Designing a small binder against a Fido domain-containing protein from Bacilli

Target sequence: MDEIADDIRNINKKYSSGFEQNNSIENIINSASYYEDSWEQASAVTRSITDHAFVDGNKRTAFDTLNMLLDDLKLNSPLNDSQKWDLINKIGTGGLKDVSEIANILKGK

Starting binder, 73 residues: MTERERLEHREFRLLLHIAFLSFLAGQTARKLRDNPDMSEEERRKTEAALAETRETIAELQVELAEVQAKLAQ

Computed backbone of the complex, before any changes:
């Protein structure tokens, strides 16, 4: 539904963030909208951020966002920080692409 | 990483967090609208979750304004 995309555009317009941030965030949130399952929503957003990673800053953003999403969605992953970093690195190198597989890893399999 | 780059990263994370919570709030609001048969207990919990999400969004919007003000300097 485009209501979320409109909200993102309105937030950006209000705060005068004039860069490609709005398009990137809209695409990231849209990736979550394809899933009804919370674990897959968190996985889709994390993968989308990591896929745009060209510098270490994007991996750090993906790590922080993953923890934020798990907290927001009330999900308790058994993975520790080192394991979450390994997961994000694996996504970033193309070794892990499937949203359902990422979600299963976050769940502990 | 420069201080400006750190602020830009923080701005991006705040925008993303606000957008995601807005997405969740939308889903929660639709759940309330589309499920009139929901138990009183479930409705109360769902309404509380929606209110909490909206309160968090408001808090993040304040932080975003502070970061954007620093970036405008």
């Amino acid at each position: 539904m485009d209501e979320i995309a409109d909200d993102i555009r309105n937030i950006n317009k209000k705060y005068s963030s004039g860069f490609e941030q709005n398009n990137s965030i809209e695409n990231i949130i849209n990736s979550a909208s394809y899933y009804e399952d919370s674990w897959e929503q968190a996985s889709a957003v994390t993968r989308s951020i990591t896929d745009h990673a060209f510098v270490d800053g994007n991996k750090r953003t993906a790590f922080d966002t993953l923890n934020m999403l798990l907290d927001d969605l009330k999900l308790n992953s058994p993975l520790n920080d080192s394991q979450k970093w390994d997961l994000i690195n694996k996504i970033g190198t193309g070794g892990l692409k499937d949203v359902s597989e990422i979600a299963n890893i976050l769940k502990g399999k | 990483m420069t201080e400006r780059e750190r602020l830009e990263h923080r701005e991006f994370r705040l925008l993303l967090h606000i957008a995601f919570l807005s997405f969740l709030a939308g889903q929660t609001a639709r759940k309330l609208r589309d499920n009139p048969d929901m138990s009183e207990e479930e409705r109360r919990k769902t309404e509380a979750a929606l209110a909490e999400t909206r309160e968090t969004i408001a808090e993040l919007q304040v932080e975003l304004a502070e970061v954007q003000a620093k970036l405008a300097q």

The site is largely helical, with a greasy patch formed by target Ile25, Ile28, Ile29, Ile49, Leu69 and Leu73, and the acidic Asp64 and Asp72 nearby. The binder lays its first helix across it. All structures and binding outcomes here are computed, not measured. Each variant is compared with the reference, the best design so far, and its edits are dropped unless they are said to be kept.

Q: The binder's Leu21 rests against target Asp72, and its Arg30 grazes target Met1. How do proline in place of Leu21 and glutamate in place of Arg30 change binding?

A: They sharply erode predicted binding, and no reliable pose emerges. Proline probably disrupts the binding helix, though the edits are not tested separately.

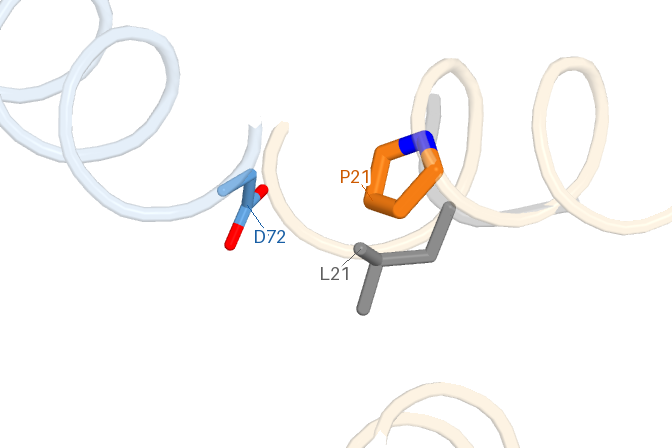
Proline in place of Leu21 near target Asp72, overlaid on the reference pose, with the old side chain gray, the new one orange and target residues blue, as in all close-ups. Dashes in these pictures mark polar contacts in a single prediction; the text counts only contacts that most of the models share.

Q: Binder His9 just brushes target Thr61. Is threonine in place of His9 tolerated without loss of affinity?

A: Yes, predicted affinity is about unchanged. Threonine finds no lasting partner, while binder Arg13 gains a salt bridge to target Asp64. The light histidine contact seems dispensable in this design.

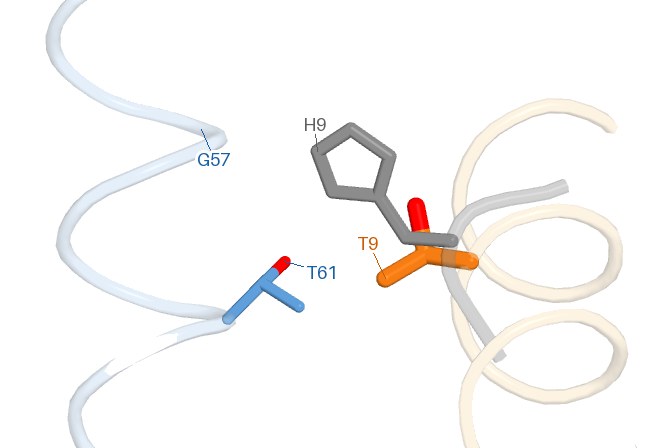
Threonine in place of His9, with target Gly57 and Thr61.

Q: Binder Leu16 nestles among target Ile25, Ile28, Ile29, Ile49 and Thr65, while Phe20 meets target Ile29, Leu69, Asp72 and Leu73. Do valine in place of Leu16 and leucine in place of Phe20 make a stronger or weaker binder?

A: Much weaker, by prediction, with no dependable pose. Both side chains shrink and probably underfill the greasy patch, but either could be responsible.

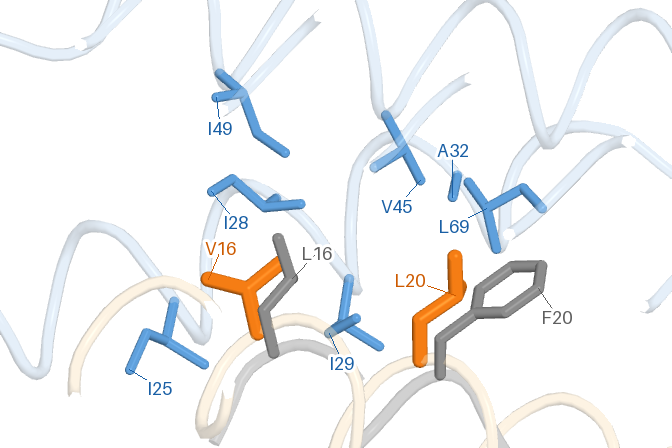
Valine in place of Leu16 and leucine in place of Phe20, with target Ile25, Ile29, Ile49 and Leu69.

Q: Binder Leu15 leans on target Ile11. What does isoleucine in place of Leu15 do to binding?

A: It erodes predicted binding and leaves the pose uncertain. The two are equally large and similarly greasy, so isoleucine's branching near the backbone may be the problem.

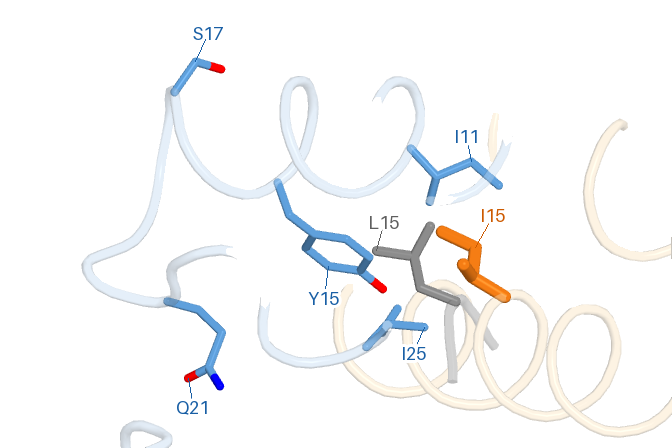
Isoleucine in place of Leu15, with target Ile11, Tyr15 and Ile25.

Q: Besides Leu15 on target Ile11, the binder has Ser22 skimming target Asp7. Are glutamine in place of Leu15 and glutamine in place of Ser22 tolerated?

A: No, much predicted affinity is lost, and no convincing pose remains. A polar amide plausibly suits Ile11 poorly, although the edit at 22 may contribute.

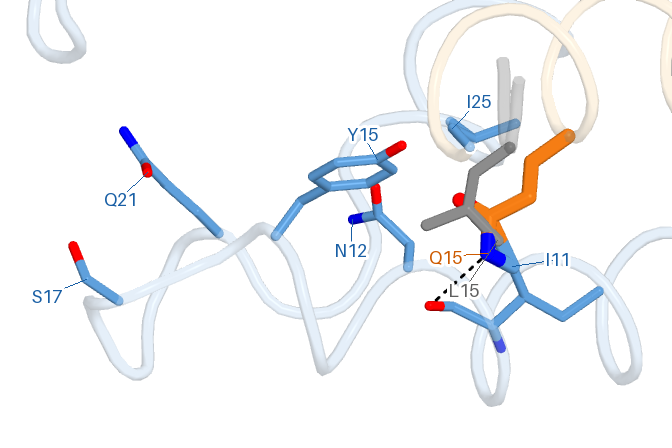
Glutamine in place of Leu15, with target Ile11, Tyr15 and Ile25.

Q: Neither binder Arg6 nor Thr56, on the second helix, steadily touches the target. Is a variant with glutamate in place of Arg6 and lysine in place of Thr56 stronger or weaker?

A: Stronger, in the prediction, and both edits are kept in the new reference. Neither new residue holds a contact. Binder Arg13 now lies against target Asp64, while Phe12 leaves target Gln21 and Phe23 leaves target Ile4. These shifts do not clearly explain the gain.

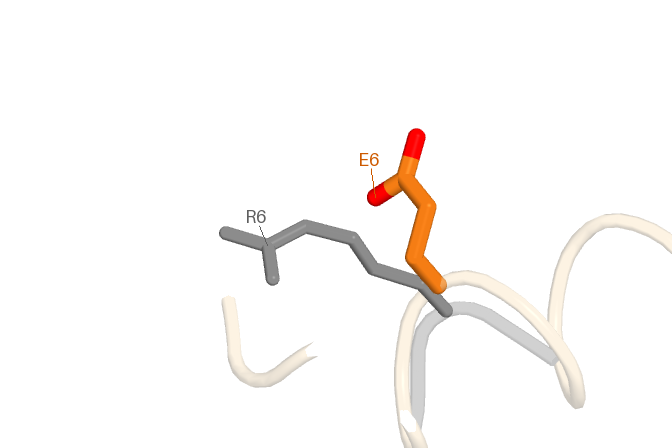
Glutamate in place of Arg6, with no target residue close enough to draw.

Q: Binder Ser22 now lightly touches target Ile4, Ile8 and Ile11. How does isoleucine in place of Ser22 affect binding?

A: It leaves predicted binding about as is. Isoleucine settles against target Asp7 and Ile11, and binder Phe23 reaches target Gln41. This edge apparently has room for bulk without rewarding it.

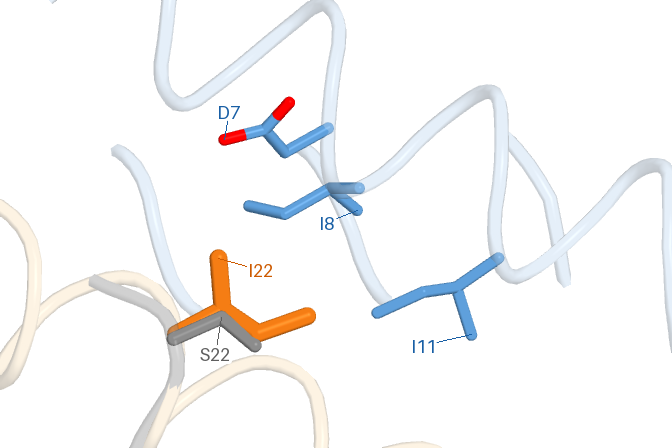
Isoleucine in place of Ser22, with target Asp7, Ile8 and Ile11.

Q: In the reference, binder Leu16 contacts target Ile28, Ile29, Ile49 and Thr65. Is phenylalanine in place of Leu16 tolerated?

A: No, predicted affinity drops. The ring adds target Ile25, Val45 and Met68 but misses Ile49, and binder Leu15 loses target Ile25. It probably fits the hollow less well, despite reaching more neighbors.

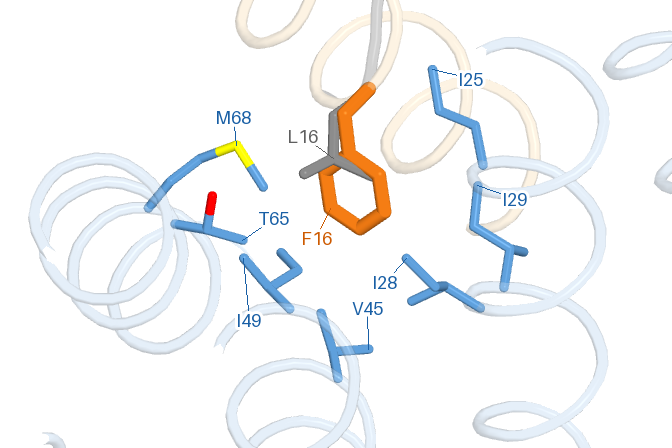
Phenylalanine in place of Leu16, with target Ile25, Ile28, Ile29, Val45, Ile49, Thr65 and Met68.

Q: Binder Glu11 grazes target Tyr15, and Gln68 grazes target Lys14 and Tyr15. Do isoleucine in place of Glu11 and lysine in place of Gln68 strengthen or weaken binding?

A: Neither, the variant is predicted to be about on par. The pose shifts, the isoleucine meets target Ile11, and the lysine has no steady partner. Binder Leu15 trades target Tyr15 for Ile11, while Phe12 and Arg13 lose target Thr61 and Asp64, respectively. Gains and losses may cancel.

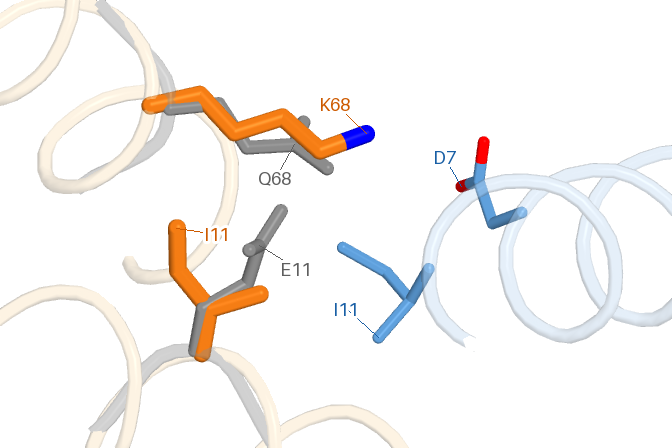
Isoleucine in place of Glu11 and lysine in place of Gln68, with target Asp7 and Ile11 and the old binder overlaid on the new pose.

Q: Binder Phe12 sits against target Phe19, Ile25 and Thr61, and Arg30 brushes target Met1. How do leucine in place of Phe12 and histidine in place of Arg30 change binding?

A: They leave predicted binding roughly where it is. Leucine keeps target Ile25 and finds Gln21 and Phe54, while histidine skims target Asp2. Binder Leu16 exchanges target Ile29 and Thr65 for Ile25. Position 12 seems to accept either greasy side chain.

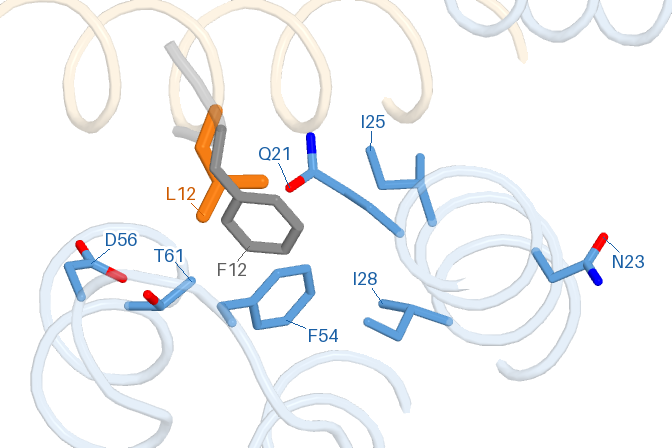
Leucine in place of Phe12, with target Gln21, Ile25, Phe54 and Thr61.

Q: Binder Ala29 touches target Met1. Does affinity survive isoleucine in place of Ala29?

A: Yes, predicted affinity holds about steady. Isoleucine contacts target Ile4 instead, probably an even trade at the rim.

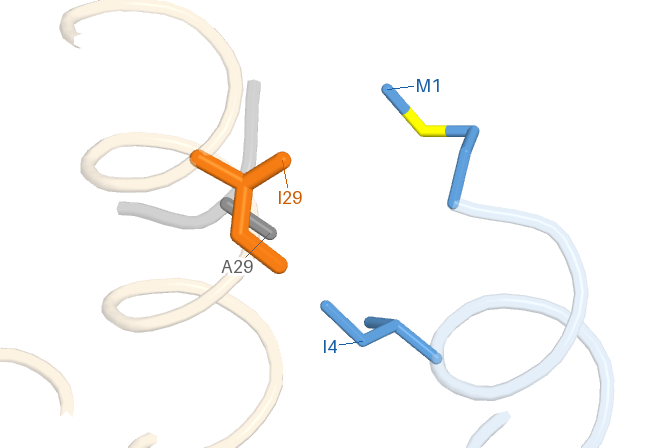
Isoleucine in place of Ala29, with target Met1 and Ile4.

Q: Binder Leu16 lies among target Ile28, Ile29, Ile49 and Thr65. Does arginine in place of Leu16 give a stronger or weaker binder?

A: Far weaker, as modelled, with no trustworthy pose. Burying a charge among isoleucines likely costs water contacts that nothing replaces.

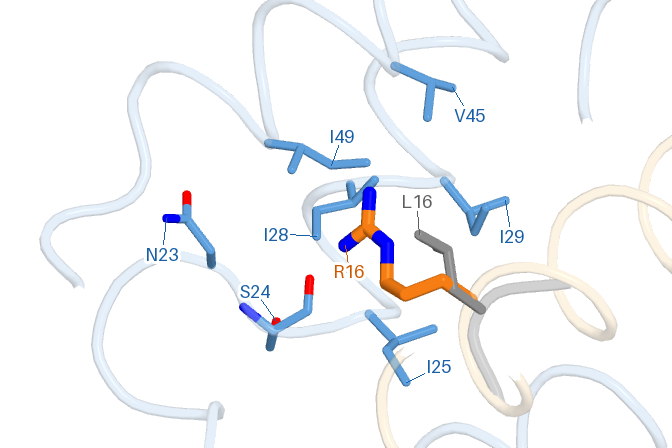
Arginine in place of Leu16, overlaid on the reference pose, with target Ile25, Ile28, Ile29 and Ile49.

Q: Binder Glu11 skims target Tyr15, and Phe20 contacts target Ile29, Leu69, Asp72 and Leu73. What do isoleucine in place of Glu11 and methionine in place of Phe20 do to binding?

A: They severely erode predicted binding, leaving no reliable pose. The same isoleucine is tolerated in an earlier pairing, so suspicion falls on methionine, whose flexible chain may not substitute for a broad ring.

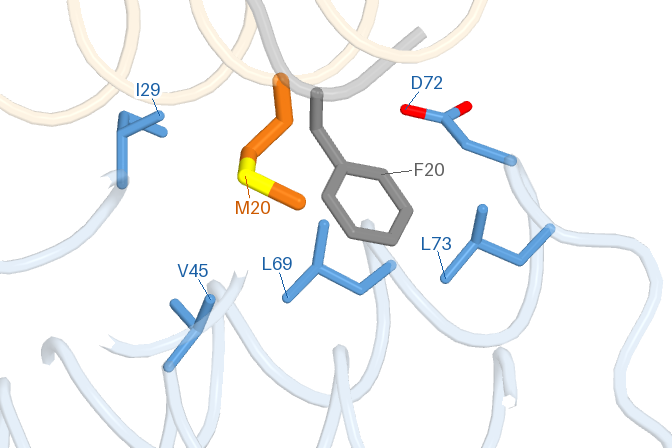
Methionine in place of Phe20, with target Ile29, Leu69, Asp72 and Leu73.

Q: Is lysine in place of Leu16, the binder's contact with target Ile28, Ile29, Ile49 and Thr65, tolerated?

A: No, predicted affinity falls steeply and the pose is uncertain. As with arginine, a buried charge is the likely cause.

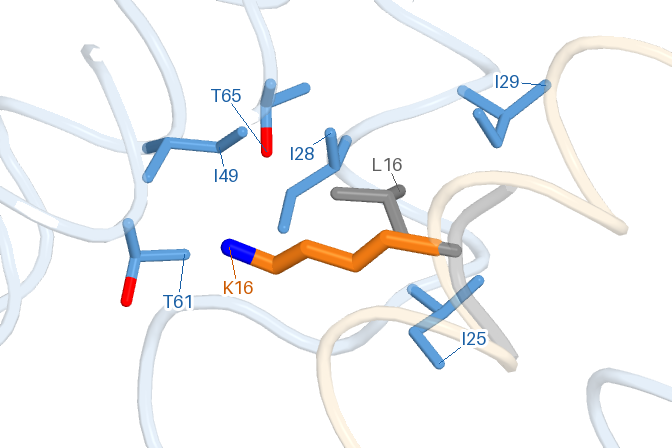
Lysine in place of Leu16, overlaid on the reference pose, with target Ile28, Ile29, Ile49 and Thr65.

Q: Binder Arg13 lies against target Asp64 and forms a salt bridge with it. Is the variant with methionine in place of Arg13 stronger or weaker?

A: Much stronger, by prediction, so the edit is kept in the new reference. Methionine contacts target Asp64 and Thr65. Binder His9 now meets target Arg60 and hydrogen bonds to Asp64, and binder Phe12 reaches target Ile49. A slim, uncharged side chain may let the helix seat more snugly, outweighing the lost salt bridge.

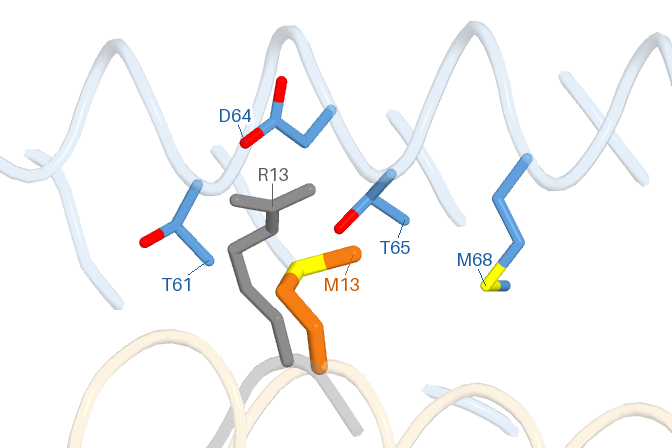
Methionine in place of Arg13, with target Thr61, Asp64, Thr65 and Met68.

Q: Binder His17 touches target Met68 and hydrogen bonds to Asp72, while Ala19 grazes target Ile25 and Ile29. How do arginine in place of His17 and methionine in place of Ala19 alter binding?

A: They greatly erode predicted binding. Arginine forms a salt bridge with target Asp72, and methionine presses on target Ile11, Asn12, Ile25 and Ile29. The pose shifts, and binder Leu16, Ile18 and Phe20 lose target Thr65, Ile11 and Met68, respectively. Methionine's bulk may pry the helix out of position.

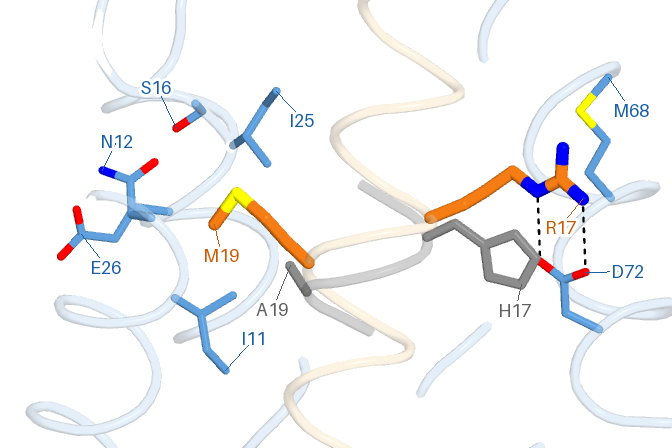
Arginine in place of His17 and methionine in place of Ala19, with target Ile11, Asn12, Ile25, Met68 and Asp72.

Q: Binder Leu21 rests on target Asp72, and Phe23 on target Ile29, Ala32 and Ser33. Are isoleucine in place of Leu21 and tyrosine in place of Phe23 tolerated?

A: No, predicted affinity declines. Isoleucine keeps its partner, but tyrosine loses target Ala32, and binder Gln27 loses its hydrogen bond to target Gln41. The added hydroxyl may fit poorly, though neither edit is isolated.

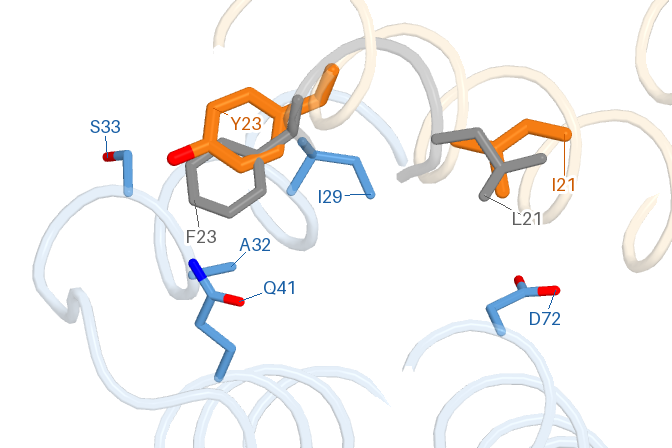
Isoleucine in place of Leu21 and tyrosine in place of Phe23, with target Ile29, Ala32, Ser33, Gln41 and Asp72.

Q: Binder His17 contacts target Met68 and Asp72, while Thr28 has no steady partner. Do arginine in place of His17 and aspartate in place of Thr28 make a stronger or weaker binder?

A: Neither, predicted binding is about level. Arginine forms salt bridges with target Asp71 and Asp72, aspartate makes no lasting contact, and binder Phe20 loses target Met68. Arginine's acceptance here points to methionine at 19 as the likelier cause of the earlier loss.

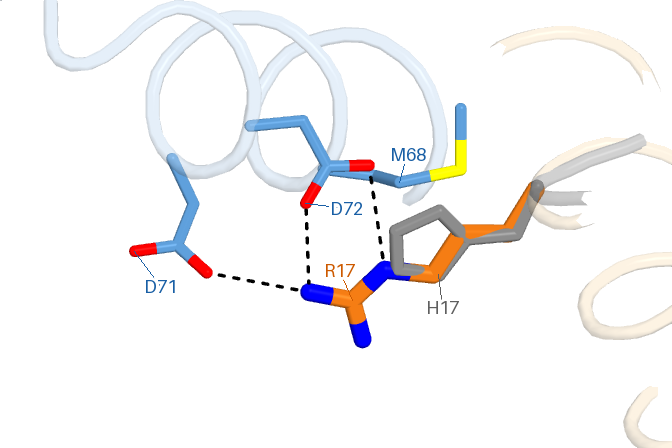
Arginine in place of His17, with target Met68, Asp71 and Asp72.

The best design overall carries glutamate in place of Arg6, methionine in place of Arg13 and lysine in place of Thr56. It is predicted to bind far better than the starting binder, with a confidently modelled interface.

Final sequence: MTEREELEHREFMLLLHIAFLSFLAGQTARKLRDNPDMSEEERRKTEAALAETREKIAELQVELAEVQAKLAQ

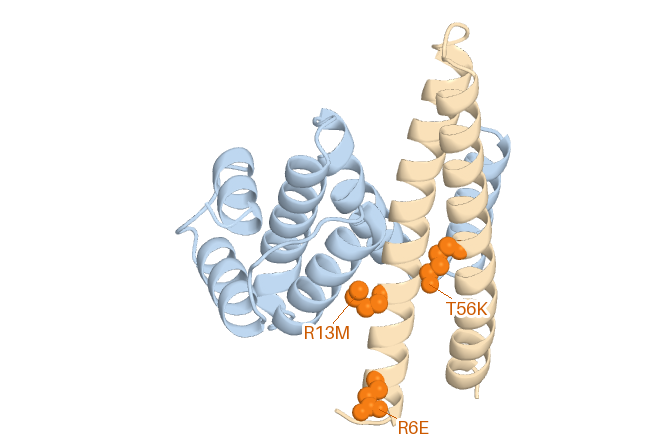
The final complex, with the target pale blue, the binder pale orange and side chains that differ from the start as orange spheres.

For this target, the predictions favor a helix with a closely fitted greasy face. On the binder, that means leucine at 16 against target Ile25, Ile29 and Thr65, and leucine at 15 against target Ile11, Tyr15 and Ile25. Phenylalanine appears preferred at 20, over target Leu69 and Leu73, and at 23, by target Ala32, though both are only changed in paired edits. Position 12 takes phenylalanine or leucine, and 13 favors methionine over arginine. Polar contacts complete the interface: His9 with target Thr61 and Asp64, histidine or arginine at 17 with target Asp72, and Gln27 with target Gln41.

The predictions discourage a charge or a ring at 16, isoleucine at 15, and probably bulk at 19 or proline within the helix. Larger greasy side chains at 22 or 29 bring no predicted gain, and extra salt bridges seem to matter less than a good fit.